# Reading an Antibody Interface on a Cupin, One Change at a Time

The binder covers a patch of the target where strand residues meet several loops. The patch is mixed: acidic side chains crowd one part, while arginines, prolines, aromatics and a methionine make up much of the rest. A binder here has to match charge in some places and shape in others.

The target is a cupin from the Terrabacteria group, and the binder is an antibody Fv made of a VH and a VL chain. Structures and verdicts alike are computed here; nothing has been measured. Residues are numbered sequentially along each chain, so antibody numbers may differ from standard schemes. Binder residues carry the label VH or VL; the others belong to the target.

Target sequence: MYVIGWISQVSTGRCSMGPPVADRPFVITPKAAPTEDYSEDGTGAVVKHDLIARQVAPPNFAMRLFDIAPGEHTPYHQHPWEHEVFIVEGSGELRTIDTPQPFSTGEAVYVPPNTMHQFRNTGRNRLKFICVIPNSGDC

Starting binder: VH: QVQLQQSRAELARPGASVKMSCKASGYTFTGAIIQWVKQRPGQALEWIGYINLYNGITKNNQKFKDKATLTADKSSSTAYMQLSSLTSDDSAVYYCARMGGRRHYWGQGTTLTVSS VL: DIVLTQSPAILSVTPGDSVSLSCRASQSVRDYLHWYQQRSHESPRLLITYASKSISGIPSRFSGNGSGTDFTLNINSVETEDFGMYFCQQEVAGHGTFGGGTKLEIK

Modelled complex:
Amino acid sequence: MYVIGWISQVSTGRCSMGPPVADRPFVITPKAAPTEDYSEDGTGAVVKHDLIARQVAPPNFAMRLFDIAPGEHTPYHQHPWEHEVFIVEGSGELRTIDTPQPFSTGEAVYVPPNTMHQFRNTGRNRLKFICVIPNSGDC
Amino acid sequence: QVQLQQSRAELARPGASVKMSCKASGYTFTGAIIQWVKQRPGQALEWIGYINLYNGITKNNQKFKDKATLTADKSSSTAYMQLSSLTSDDSAVYYCARMGGRRHYWGQGTTLTVSS
Amino acid sequence: DIVLTQSPAILSVTPGDSVSLSCRASQSVRDYLHWYQQRSHESPRLLITYASKSISGIPSRFSGNGSGTDFTLNINSVETEDFGMYFCQQEVAGHGTFGGGTKLEIK
Repeated sequence: MYVIGWISQVSTGRCSMGPPVADRPFVITPKAAPTEDYSEDGTGAVVKHDLIARQVAPPNFAMRLFDIAPGEHTPYHQHPWEHEVFIVEGSGELRTIDTPQPFSTGEAVYVPPNTMHQFRNTGRNRLKFICVIPNSGDC
Repeated sequence: QVQLQQSRAELARPGASVKMSCKASGYTFTGAIIQWVKQRPGQALEWIGYINLYNGITKNNQKFKDKATLTADKSSSTAYMQLSSLTSDDSAVYYCARMGGRRHYWGQGTTLTVSS
Repeated sequence: DIVLTQSPAILSVTPGDSVSLSCRASQSVRDYLHWYQQRSHESPRLLITYASKSISGIPSRFSGNGSGTDFTLNINSVETEDFGMYFCQQEVAGHGTFGGGTKLEIK
């Protein structure tokens, strides 16, 4: 029999698995991770670092670090997946259709699926938070 | 860049219905909302409601709950608004918009004239 | 619903004048207050977001201040292109609402 098993990742144009990640533990810094200007205008006011995300192909969750300039914010939107967030540095407000909720360093933020939300940096320093989403949201 | 292209002006009789469209193009984000706004001549803007193009979830201003029906076709990135039981009070310019980001995008407006 | 009251309804000025437009909310909207310009026959254009945050591409002569219930849009040295309608909008809760507007016209 000629067939030697090998697996090739094929993108389908939406959400696909990246190459299999090595099965050994590793440590990565934000500087070494893929980085995206997440602002809508290309100014770098909102930066996303894909710490453990589709480029690593984790089995369940994607972990990202957001870094937001003073007075800046993420888009006001909703989607079918949740956010689990931990505030590493700074302070701000979670905007929803209800009364905005303040947050600061050391606090956790939960955003349910299909909930309008925006993370605002209302402080004078950079806002940094870890954001974990299911892989279905990391496309 | 993002553009919102609205359908052409409508002329309708009292009691009829019309359906107008708002097509988004140049768009890199899924899940963005499209908001609808009414402006009668010389009057303030009035928020009608929104629809999420990704999941179809809507929210309407209570004033327009029985007047305006919001739908979307996510495959074409097009939002629709149907206005029913038209009266002269419905004569206005209707805008679609994407608000809440660092940039706001407005369609060019669709003028509706309701006359006998 | 939160009512936004804009004053004056009409403001007549000469180019070069500096002016202030008022927007007052019936209850606190914190800093969730935005300012728009609408020239004749045009769609609205966002000038100021979150009470005082400037927008890229908007001339620096436009500035905003205030929080809670009292807000001001300032236009320093009005230019001929600035004539038109100005609206405030709140989005602190619900679907948001717009003020009745101030017409800025040439004296």

In the starting model, VH Arg102 forms salt bridges with target Asp41 and Glu72. VL Arg30 pairs with Glu93, VL Asp31 with Arg120, and VL Glu91 with Arg95. VL Tyr32 and VL Tyr50 add aromatic packing and hydrogen bonds, and VH Tyr50 packs against Met116. This design is the first parent; each trial changes the current parent.

## Trial 1: VH Tyr50Phe/VL Tyr50Ala

Q: What would you expect from VH Tyr50Phe/VL Tyr50Ala? VH Tyr50 packs on target Met116; VL Tyr50 packs on His73 and Arg120 and hydrogen-bonds to Arg95 and Gln118.

A: Expect much weaker binding, by prediction. The parent stays. The model finds no credible placement for the variant, so there are no new contacts to read. Alanine is probably too small to replace the VL tyrosine, but the paired change leaves the blame unassigned.

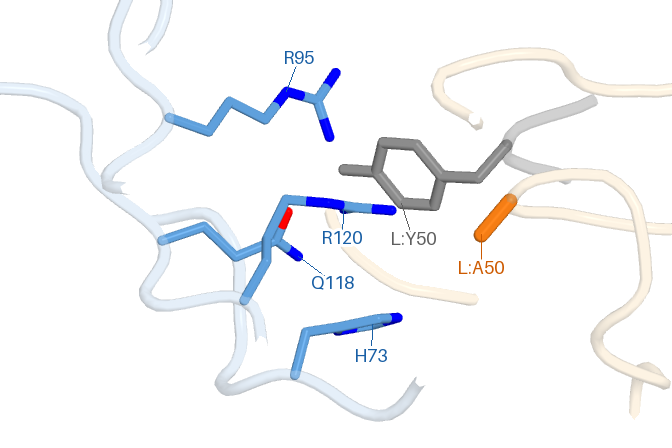
Close-up of VL Tyr50Ala, with the old side chain in gray, the new one in orange and target residues His73, Arg95, Gln118 and Arg120 in blue. Throughout, dashed lines are the polar contacts of just the one model drawn; a bond that most other predictions lack is treated as absent in the text.

## Trial 2: VH Tyr50Thr/VL Tyr50Trp

Q: With respect to the target, does VH Tyr50Thr/VL Tyr50Trp bind more tightly than the parent? The same two tyrosines are replaced, with the same starting contacts.

A: No; predicted binding is far weaker, and the parent stays. Again no reliable pose emerges. Tryptophan keeps an aromatic ring but is larger and lacks the tyrosine hydroxyl, which may matter where polar contacts are made. The VH change could also contribute.

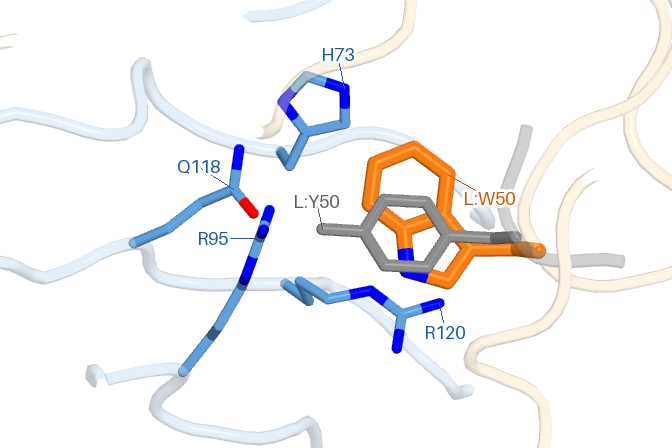
Close-up of VL Tyr50Trp with target residues His73, Arg95, Gln118 and Arg120.

## Trial 3: VH Gly101Thr/VL Tyr32Asn

Q: How does VH Gly101Thr/VL Tyr32Asn alter the interaction? VH Gly101 only grazes target His73. VL Tyr32 hydrogen-bonds to Glu93 and Arg120 and packs on Arg95, Pro100 and Arg120.

A: The interaction is greatly diminished in the prediction, so the parent stays. The variant has no trustworthy pose. Asparagine is polar but has no aromatic ring, so it probably cannot replace the tyrosine's packing; the glycine change remains a second suspect.

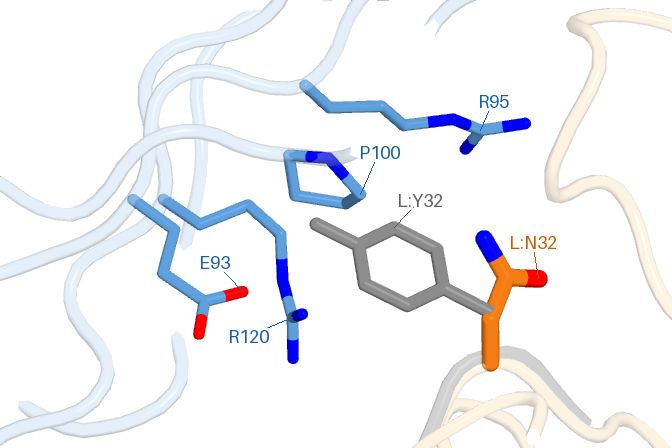
Close-up of VL Tyr32Asn, the variant laid onto the earlier design's pose, with target residues Glu93, Arg95, Pro100 and Arg120.

## Trial 4: VH Gly100Ile/VL Tyr50Leu

Q: Does VH Gly100Ile/VL Tyr50Leu compromise recognition of the target? VH Gly100 makes a backbone hydrogen bond to Gln118, and VL Tyr50 has the packing and polar contacts described above.

A: Yes, recognition is predicted to be compromised, plainly though less drastically than in the earlier trials. The parent stays. The pose is too uncertain to interpret. Leucine can pack but cannot hydrogen-bond through its side chain, a likely handicap beside Arg95 and Gln118.

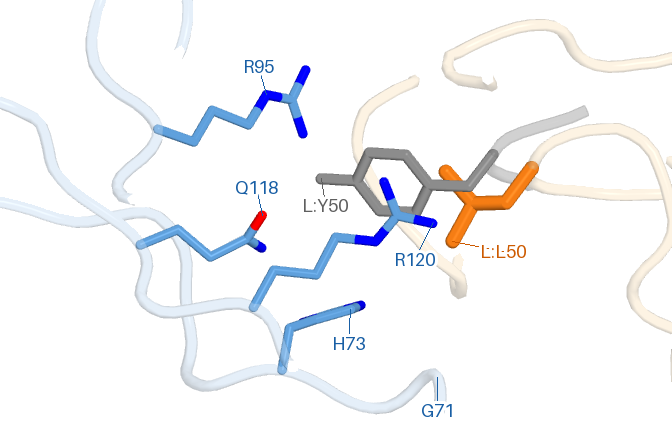
Close-up of VL Tyr50Leu with target residues Gly71, His73, Arg95, Gln118 and Arg120.

## Trial 5: VH Gly31Ser

Q: What would you expect if VH Gly31Ser were applied alone? VH Gly31 sits in the first heavy-chain loop and has only slight contact with target His77 and Gln78.

A: Expect stronger binding, according to the model. Ser31 is carried forward. It pairs backbone to backbone with Gln78, and the whole pose shifts. VH Thr30 gains a backbone hydrogen bond to Gln78, while VH Tyr54 exchanges packing on Pro80 for a hydrogen bond to Asn114. The new contact at position 31 does not use the serine side chain, so the contacts alone do not show why serine helps.

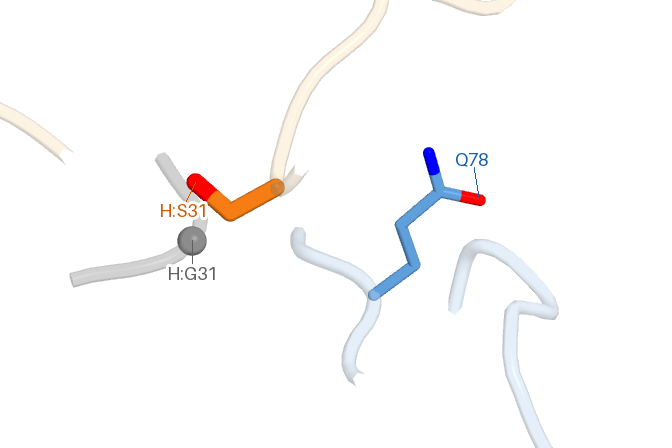
Close-up of VH Gly31Ser with target residue Gln78.

## Trial 6: VH Ile57Val/VL Glu91Asp

Q: Does the VH Ile57Val/VL Glu91Asp variant bind more tightly than the parent? VH Ile57 has no lasting target contact in this parent; VL Glu91 forms a salt bridge with Arg95.

A: Yes, it is predicted to bind more tightly, and both changes are carried forward. Val57 still has no steady contact, and Asp91 keeps the salt bridge, as its unchanged negative charge would allow. Elsewhere, VH Arg103 gains a salt bridge with Glu40, while VL Gly94 loses its backbone pairing with Ile97. These mixed shifts do not settle which change helps.

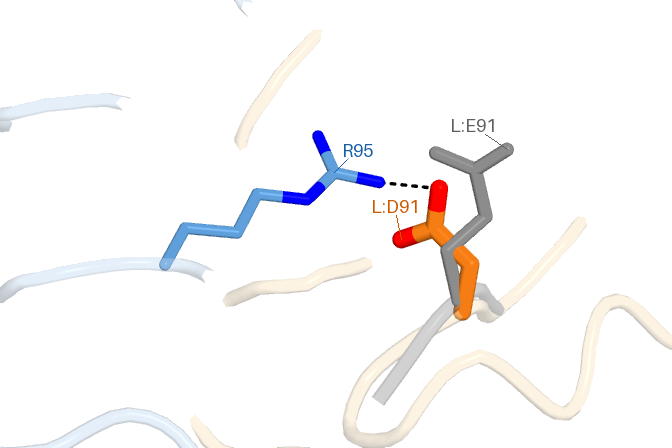
Close-up of VL Glu91Asp with target residue Arg95.

## Trial 7: VH Ser31Arg/VH Tyr54Glu/VH Gly100Tyr

Q: How does VH Ser31Arg/VH Tyr54Glu/VH Gly100Tyr alter the interaction? Ser31 pairs backbone to backbone with Gln78, Tyr54 hydrogen-bonds to and packs on Asn114, and Gly100 lightly brushes Tyr76.

A: The interaction is enhanced, by prediction, and all three changes are carried forward. As the pose shifts, Arg31 forms a salt bridge with Glu36, packs on Tyr38 and Pro75, and makes a backbone hydrogen bond to His77. Tyr100 packs on Tyr76 and Arg95, with a backbone hydrogen bond to Gln118. Glu54 makes no steady contact. Opposite charge at 31 and an aromatic ring at 100 plausibly help, but the trial does not separate them.

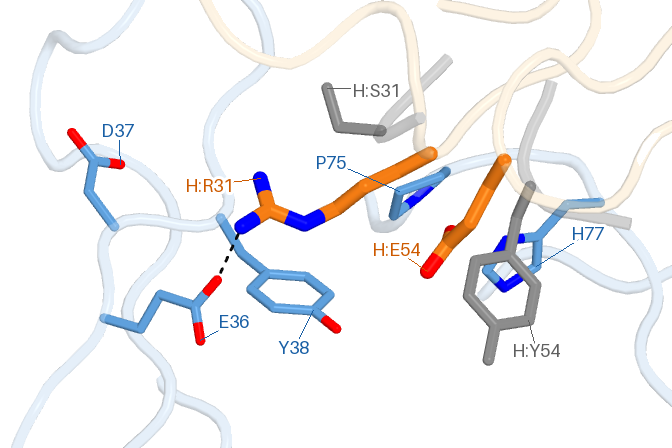
Close-up of VH Ser31Arg and VH Tyr54Glu, the old binder laid onto the new pose, with target residues Glu36, Asp37, Tyr38, Pro75 and His77.

## Trial 8: VH Ile33Gln/VH Asn52Glu/VL Ala93Leu

Q: Does VH Ile33Gln/VH Asn52Glu/VL Ala93Leu compromise recognition? Ile33 pairs with the backbone of Tyr76 and packs on Tyr76 and Met116. Asn52 lightly meets His77 and Gln78, and VL Ala93 packs on Asp98.

A: No, recognition is predicted to be essentially unaffected. The parent stays. Gln33 now hydrogen-bonds to the backbone of Tyr76, Glu52 packs on His77, and Leu93 reaches Ile97 as well as Asp98. VH Tyr27 loses its contacts with Asp37 and Ser39. Gains and losses may cancel out.

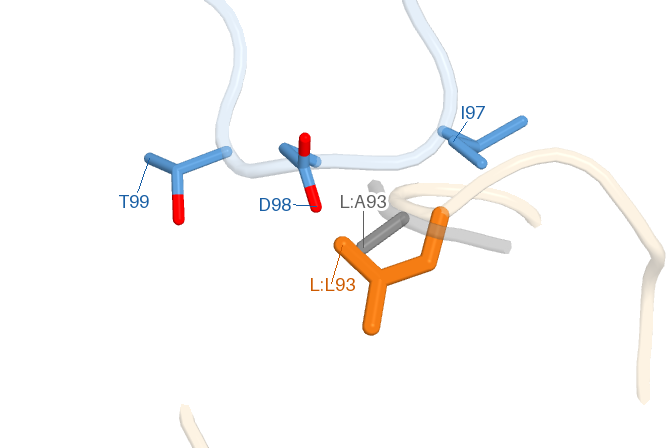
Close-up of VL Ala93Leu with target residues Ile97, Asp98 and Thr99.

## Trial 9: VH Tyr27Pro/VL Ala93Gly

Q: What would you expect from VH Tyr27Pro/VL Ala93Gly? Tyr27 hydrogen-bonds to the backbone of Asp37 and packs on Asp37, Tyr38 and Ser39; VL Ala93 packs on Asp98.

A: Expect roughly unchanged binding in the model; the parent stays. Pro27 makes no steady contact and Gly93 only skims the target. VL Asp91 and VL Gly94 gain backbone hydrogen bonds to Arg95 and Tyr76. Tyr27's contacts may therefore be dispensable, unless the companion change masks a cost.

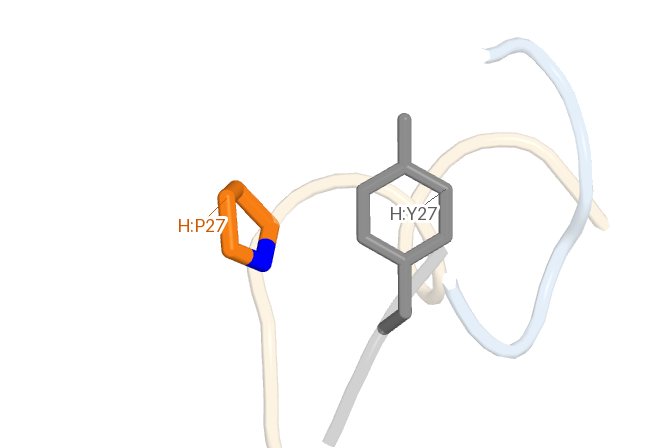
Close-up of VH Tyr27Pro, the old binder laid onto the new pose, with no target residue close enough to be drawn.

## Trial 10: VH Gly101Arg

Q: Does VH Gly101Arg, made alone, bind more tightly than the parent? Gly101 lies in the third heavy-chain loop, just brushing His73 and Arg95.

A: No; binding is predicted to be far weaker, and the parent stays. No dependable pose is available. With no other change involved, the loss belongs to this one. Arginine is much larger than glycine and carries the same charge as nearby Arg95, so crowding or repulsion is a reasonable inference.

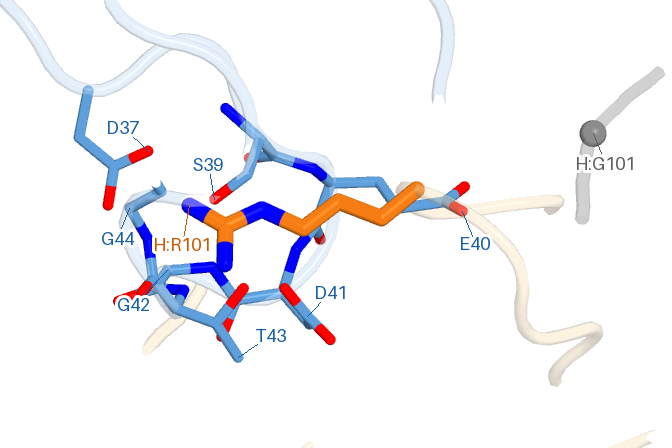
Close-up of VH Gly101Arg, the variant laid onto the earlier design's pose, with target residues Asp37, Ser39, Glu40, Asp41, Gly42, Thr43 and Gly44.

## Trial 11: VH Arg102Tyr/VH Tyr105Thr

Q: How does VH Arg102Tyr/VH Tyr105Thr alter the interaction? In this parent, Arg102 makes a backbone hydrogen bond to His73, and Tyr105 packs on Glu40.

A: The interaction is strongly diminished, by prediction, and the parent stays. Tyr102 keeps the backbone bond and packs on Glu72, but Thr105 finds no steady partner. Losing a positive charge near acidic Glu72 may hurt, as may losing the aromatic ring at 105; the pair cannot be separated.

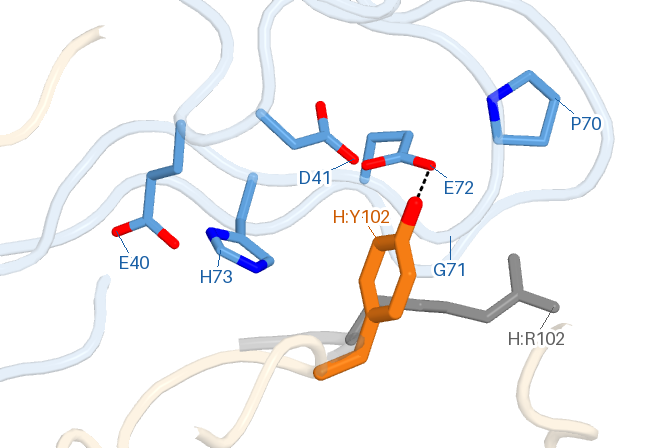
Close-up of VH Arg102Tyr with target residues Glu40, Asp41, Pro70, Gly71, Glu72 and His73.

## Trial 12: VH Ile33Gln/VH Gly101Leu/VL Gly94Glu

Q: Does VH Ile33Gln/VH Gly101Leu/VL Gly94Glu compromise recognition? Ile33 pairs with and packs on Tyr76 and also packs on Met116. Gly101 touches little, and VL Gly94 pairs backbone to backbone with Ile97.

A: Yes, recognition is predicted to be badly compromised, and the parent stays. Leu101 packs on Tyr38, Val46, His73, Thr74 and Pro75, yet the pose shifts. Gln33 packs on His77, and Glu94 has only glancing contact. Leucine's bulk at 101 may cost more than its packing returns, though three changes share the result.

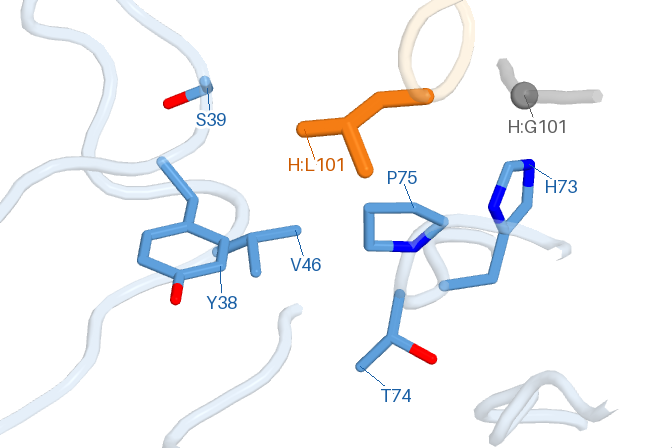
Close-up of VH Gly101Leu, the old binder laid onto the new pose, with target residues Tyr38, Ser39, Val46, His73, Thr74 and Pro75.

## Trial 13: VH Tyr100Lys

Q: What would you expect if VH Tyr100Lys were applied alone? Tyr100 packs on Tyr76 and Arg95 and makes a backbone hydrogen bond to Gln118.

A: Expect much weaker binding, on the model's evidence; the parent stays. Lys100 still packs on Arg95, but the contacts with Tyr76 and Gln118 disappear. Two positive charges now sit close together, a likely source of repulsion. This trial isolates the cost of lysine at 100.

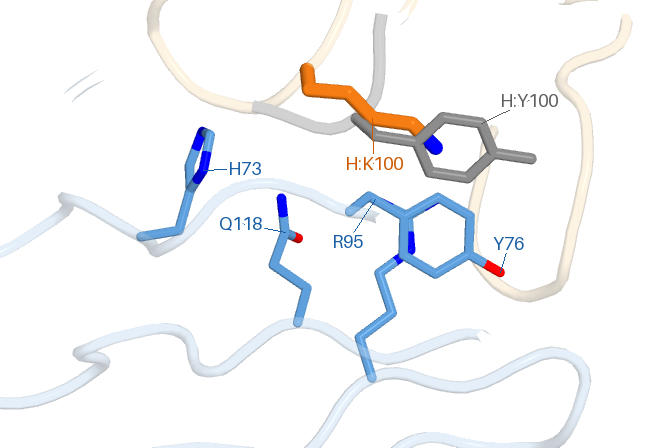
Close-up of VH Tyr100Lys with target residues His73, Tyr76, Arg95 and Gln118.

## Trial 14: VH Leu53Pro/VH Gly101Leu/VL Gly94Leu

Q: Does VH Leu53Pro/VH Gly101Leu/VL Gly94Leu bind more tightly than the parent? Leu53 has no steady contact, Gly101 touches little, and VL Gly94 pairs with the backbone of Ile97.

A: No; predicted binding is far weaker, and the parent stays. Pro53 remains without a contact. Leu101 again packs widely, including on Val46 and Pro75, while VL Leu94 packs on Tyr76, Arg95 and Thr96. The pose shifts and VH Tyr27 loses its contacts. Bulk at 101 is again a suspect, not a proven cause.

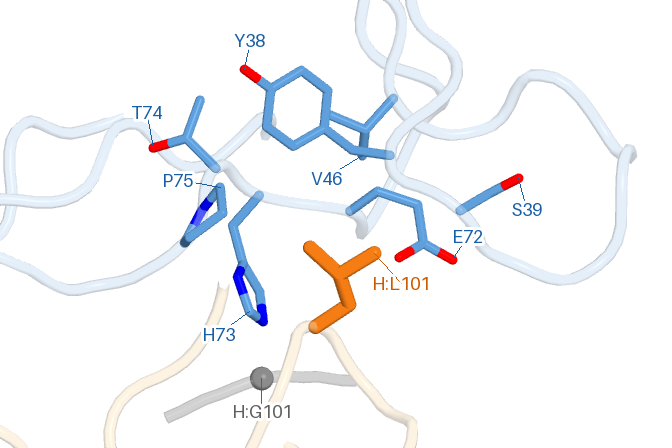
Close-up of VH Gly101Leu, the old binder laid onto the new pose, with target residues Tyr38, Ser39, Val46, Glu72, His73, Thr74 and Pro75.

## Trial 15: VH Val57Met/VH Arg98Phe

Q: How does VH Val57Met/VH Arg98Phe alter the interaction? Val57 packs on Gln78 in this parent, and Arg98 forms a salt bridge with Glu40.

A: The interaction is greatly diminished, by prediction, and the parent stays. Met57 packs on Asn114 instead, while Phe98 finds no steady contact and the pose shifts. Phenylalanine has no charge with which to answer Glu40, a probable part of the loss, although methionine may contribute.

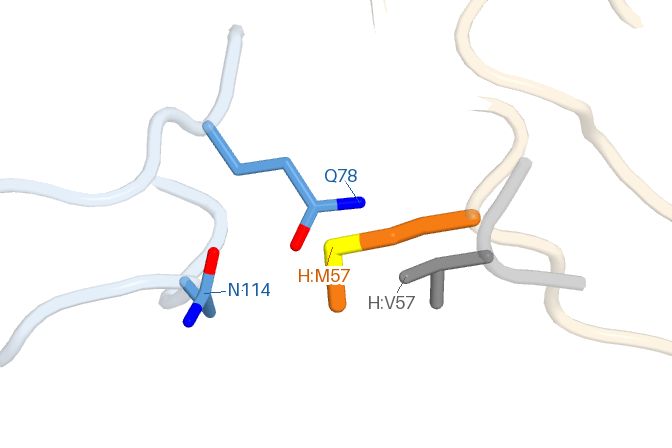
Close-up of VH Val57Met, the old binder laid onto the new pose, with target residues Gln78 and Asn114.

## Trial 16: VH Arg31Leu/VH Tyr105Pro

Q: Does VH Arg31Leu/VH Tyr105Pro compromise recognition? Arg31 forms a salt bridge with Glu36, packs on Tyr38 and Pro75, and makes a backbone hydrogen bond to His77. Tyr105 packs on Glu40.

A: Yes, the model predicts a plain loss of recognition, and the parent stays. Leu31 retains only the packing on Pro75, and Pro105 has no steady contact. Leucine cannot pair with acidic Glu36, which probably matters, but the change at 105 may share the cost.

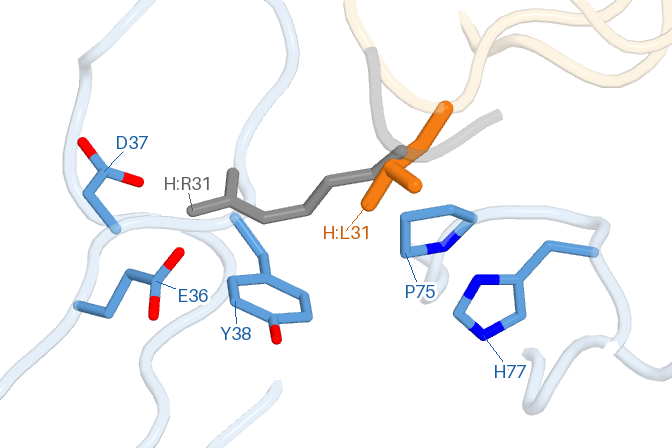
Close-up of VH Arg31Leu with target residues Glu36, Asp37, Tyr38, Pro75 and His77.

## Trial 17: VL Arg30Lys/VL Gly94Leu

Q: What would you expect from VL Arg30Lys/VL Gly94Leu? Arg30 forms a salt bridge with Glu93 and hydrogen-bonds to the backbone of Pro100; Gly94 pairs backbone to backbone with Ile97.

A: Expect stronger binding, the model suggests, with both changes carried forward. Lys30 keeps both contacts and also packs on Pro100. Leu94 packs on Tyr76, Ile97 and Met116 and makes a backbone hydrogen bond to Tyr76. Added nonpolar packing at 94 is a plausible reason, but the two changes are not tested apart.

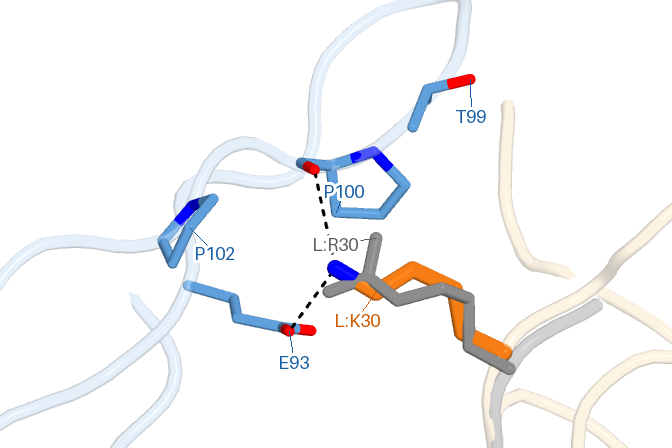
Close-up of VL Arg30Lys with target residues Glu93, Thr99, Pro100 and Pro102.

## The design that emerges

The best design is the parent left by Trial 17. Relative to the start, it carries VH Gly31Arg/Tyr54Glu/Ile57Val/Gly100Tyr and VL Arg30Lys/Glu91Asp/Gly94Leu. It is predicted to bind far better than the start, with a confident modelled interface.

Best design: VH: QVQLQQSRAELARPGASVKMSCKASGYTFTRAIIQWVKQRPGQALEWIGYINLENGVTKNNQKFKDKATLTADKSSSTAYMQLSSLTSDDSAVYYCARMYGRRHYWGQGTTLTVSS VL: DIVLTQSPAILSVTPGDSVSLSCRASQSVKDYLHWYQQRSHESPRLLITYASKSISGIPSRFSGNGSGTDFTLNINSVETEDFGMYFCQQDVALHGTFGGGTKLEIK

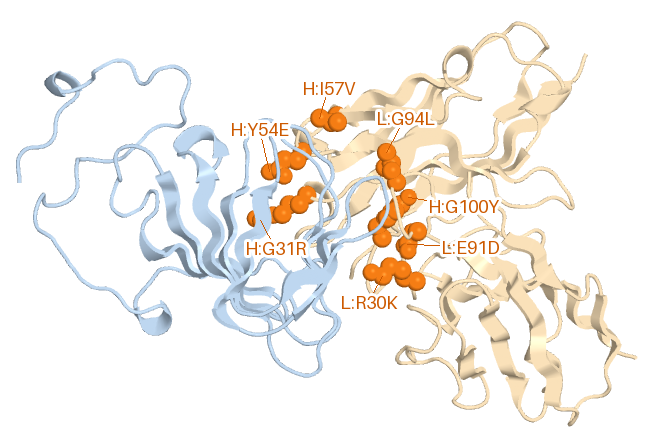
The whole final complex, with the target in pale blue, the binder in pale orange and the side chains that differ from the start as orange spheres.

## What this target wants from a binder

The predictions favor positive charge facing the acidic part of the patch. In the best model, VH Arg31, Arg98, Arg102 and Arg103 pair with Glu36, Glu40, Glu72 and Asp41 respectively. Replacing Arg31, Arg98 or Arg102 with an uncharged residue accompanies a loss each time, though always alongside another change. VL position 30 also suits a positive residue, opposite Glu93.

Near Arg95 and Arg120, the predictions favor aromatic and acidic side chains. VL Asp31 and Asp91 supply negative charge, while VL Tyr32 and Tyr50 combine packing with hydrogen bonds. Alanine, tryptophan and leucine all fail at VL 50, but never as single changes. VH position 100 takes tyrosine well in a combined trial; lysine there is clearly unfavorable in its own.

Space matters too. Keep VH Gly101 small: arginine alone is predicted to be very costly, and threonine and leucine appear only in losing combinations. VL Leu94 offers useful nonpolar packing in the best design, but it also appears in a losing trial alongside VH Gly101Leu, so its value may depend on its surroundings. VH Tyr27 and VL Ala93 look more tolerant.

Avoid placing extra positive charge beside Arg95, giving up charge beside the acidic residues, or judging a change by its contact count alone: VH Leu101 gains many contacts in variants that are still predicted to bind far worse.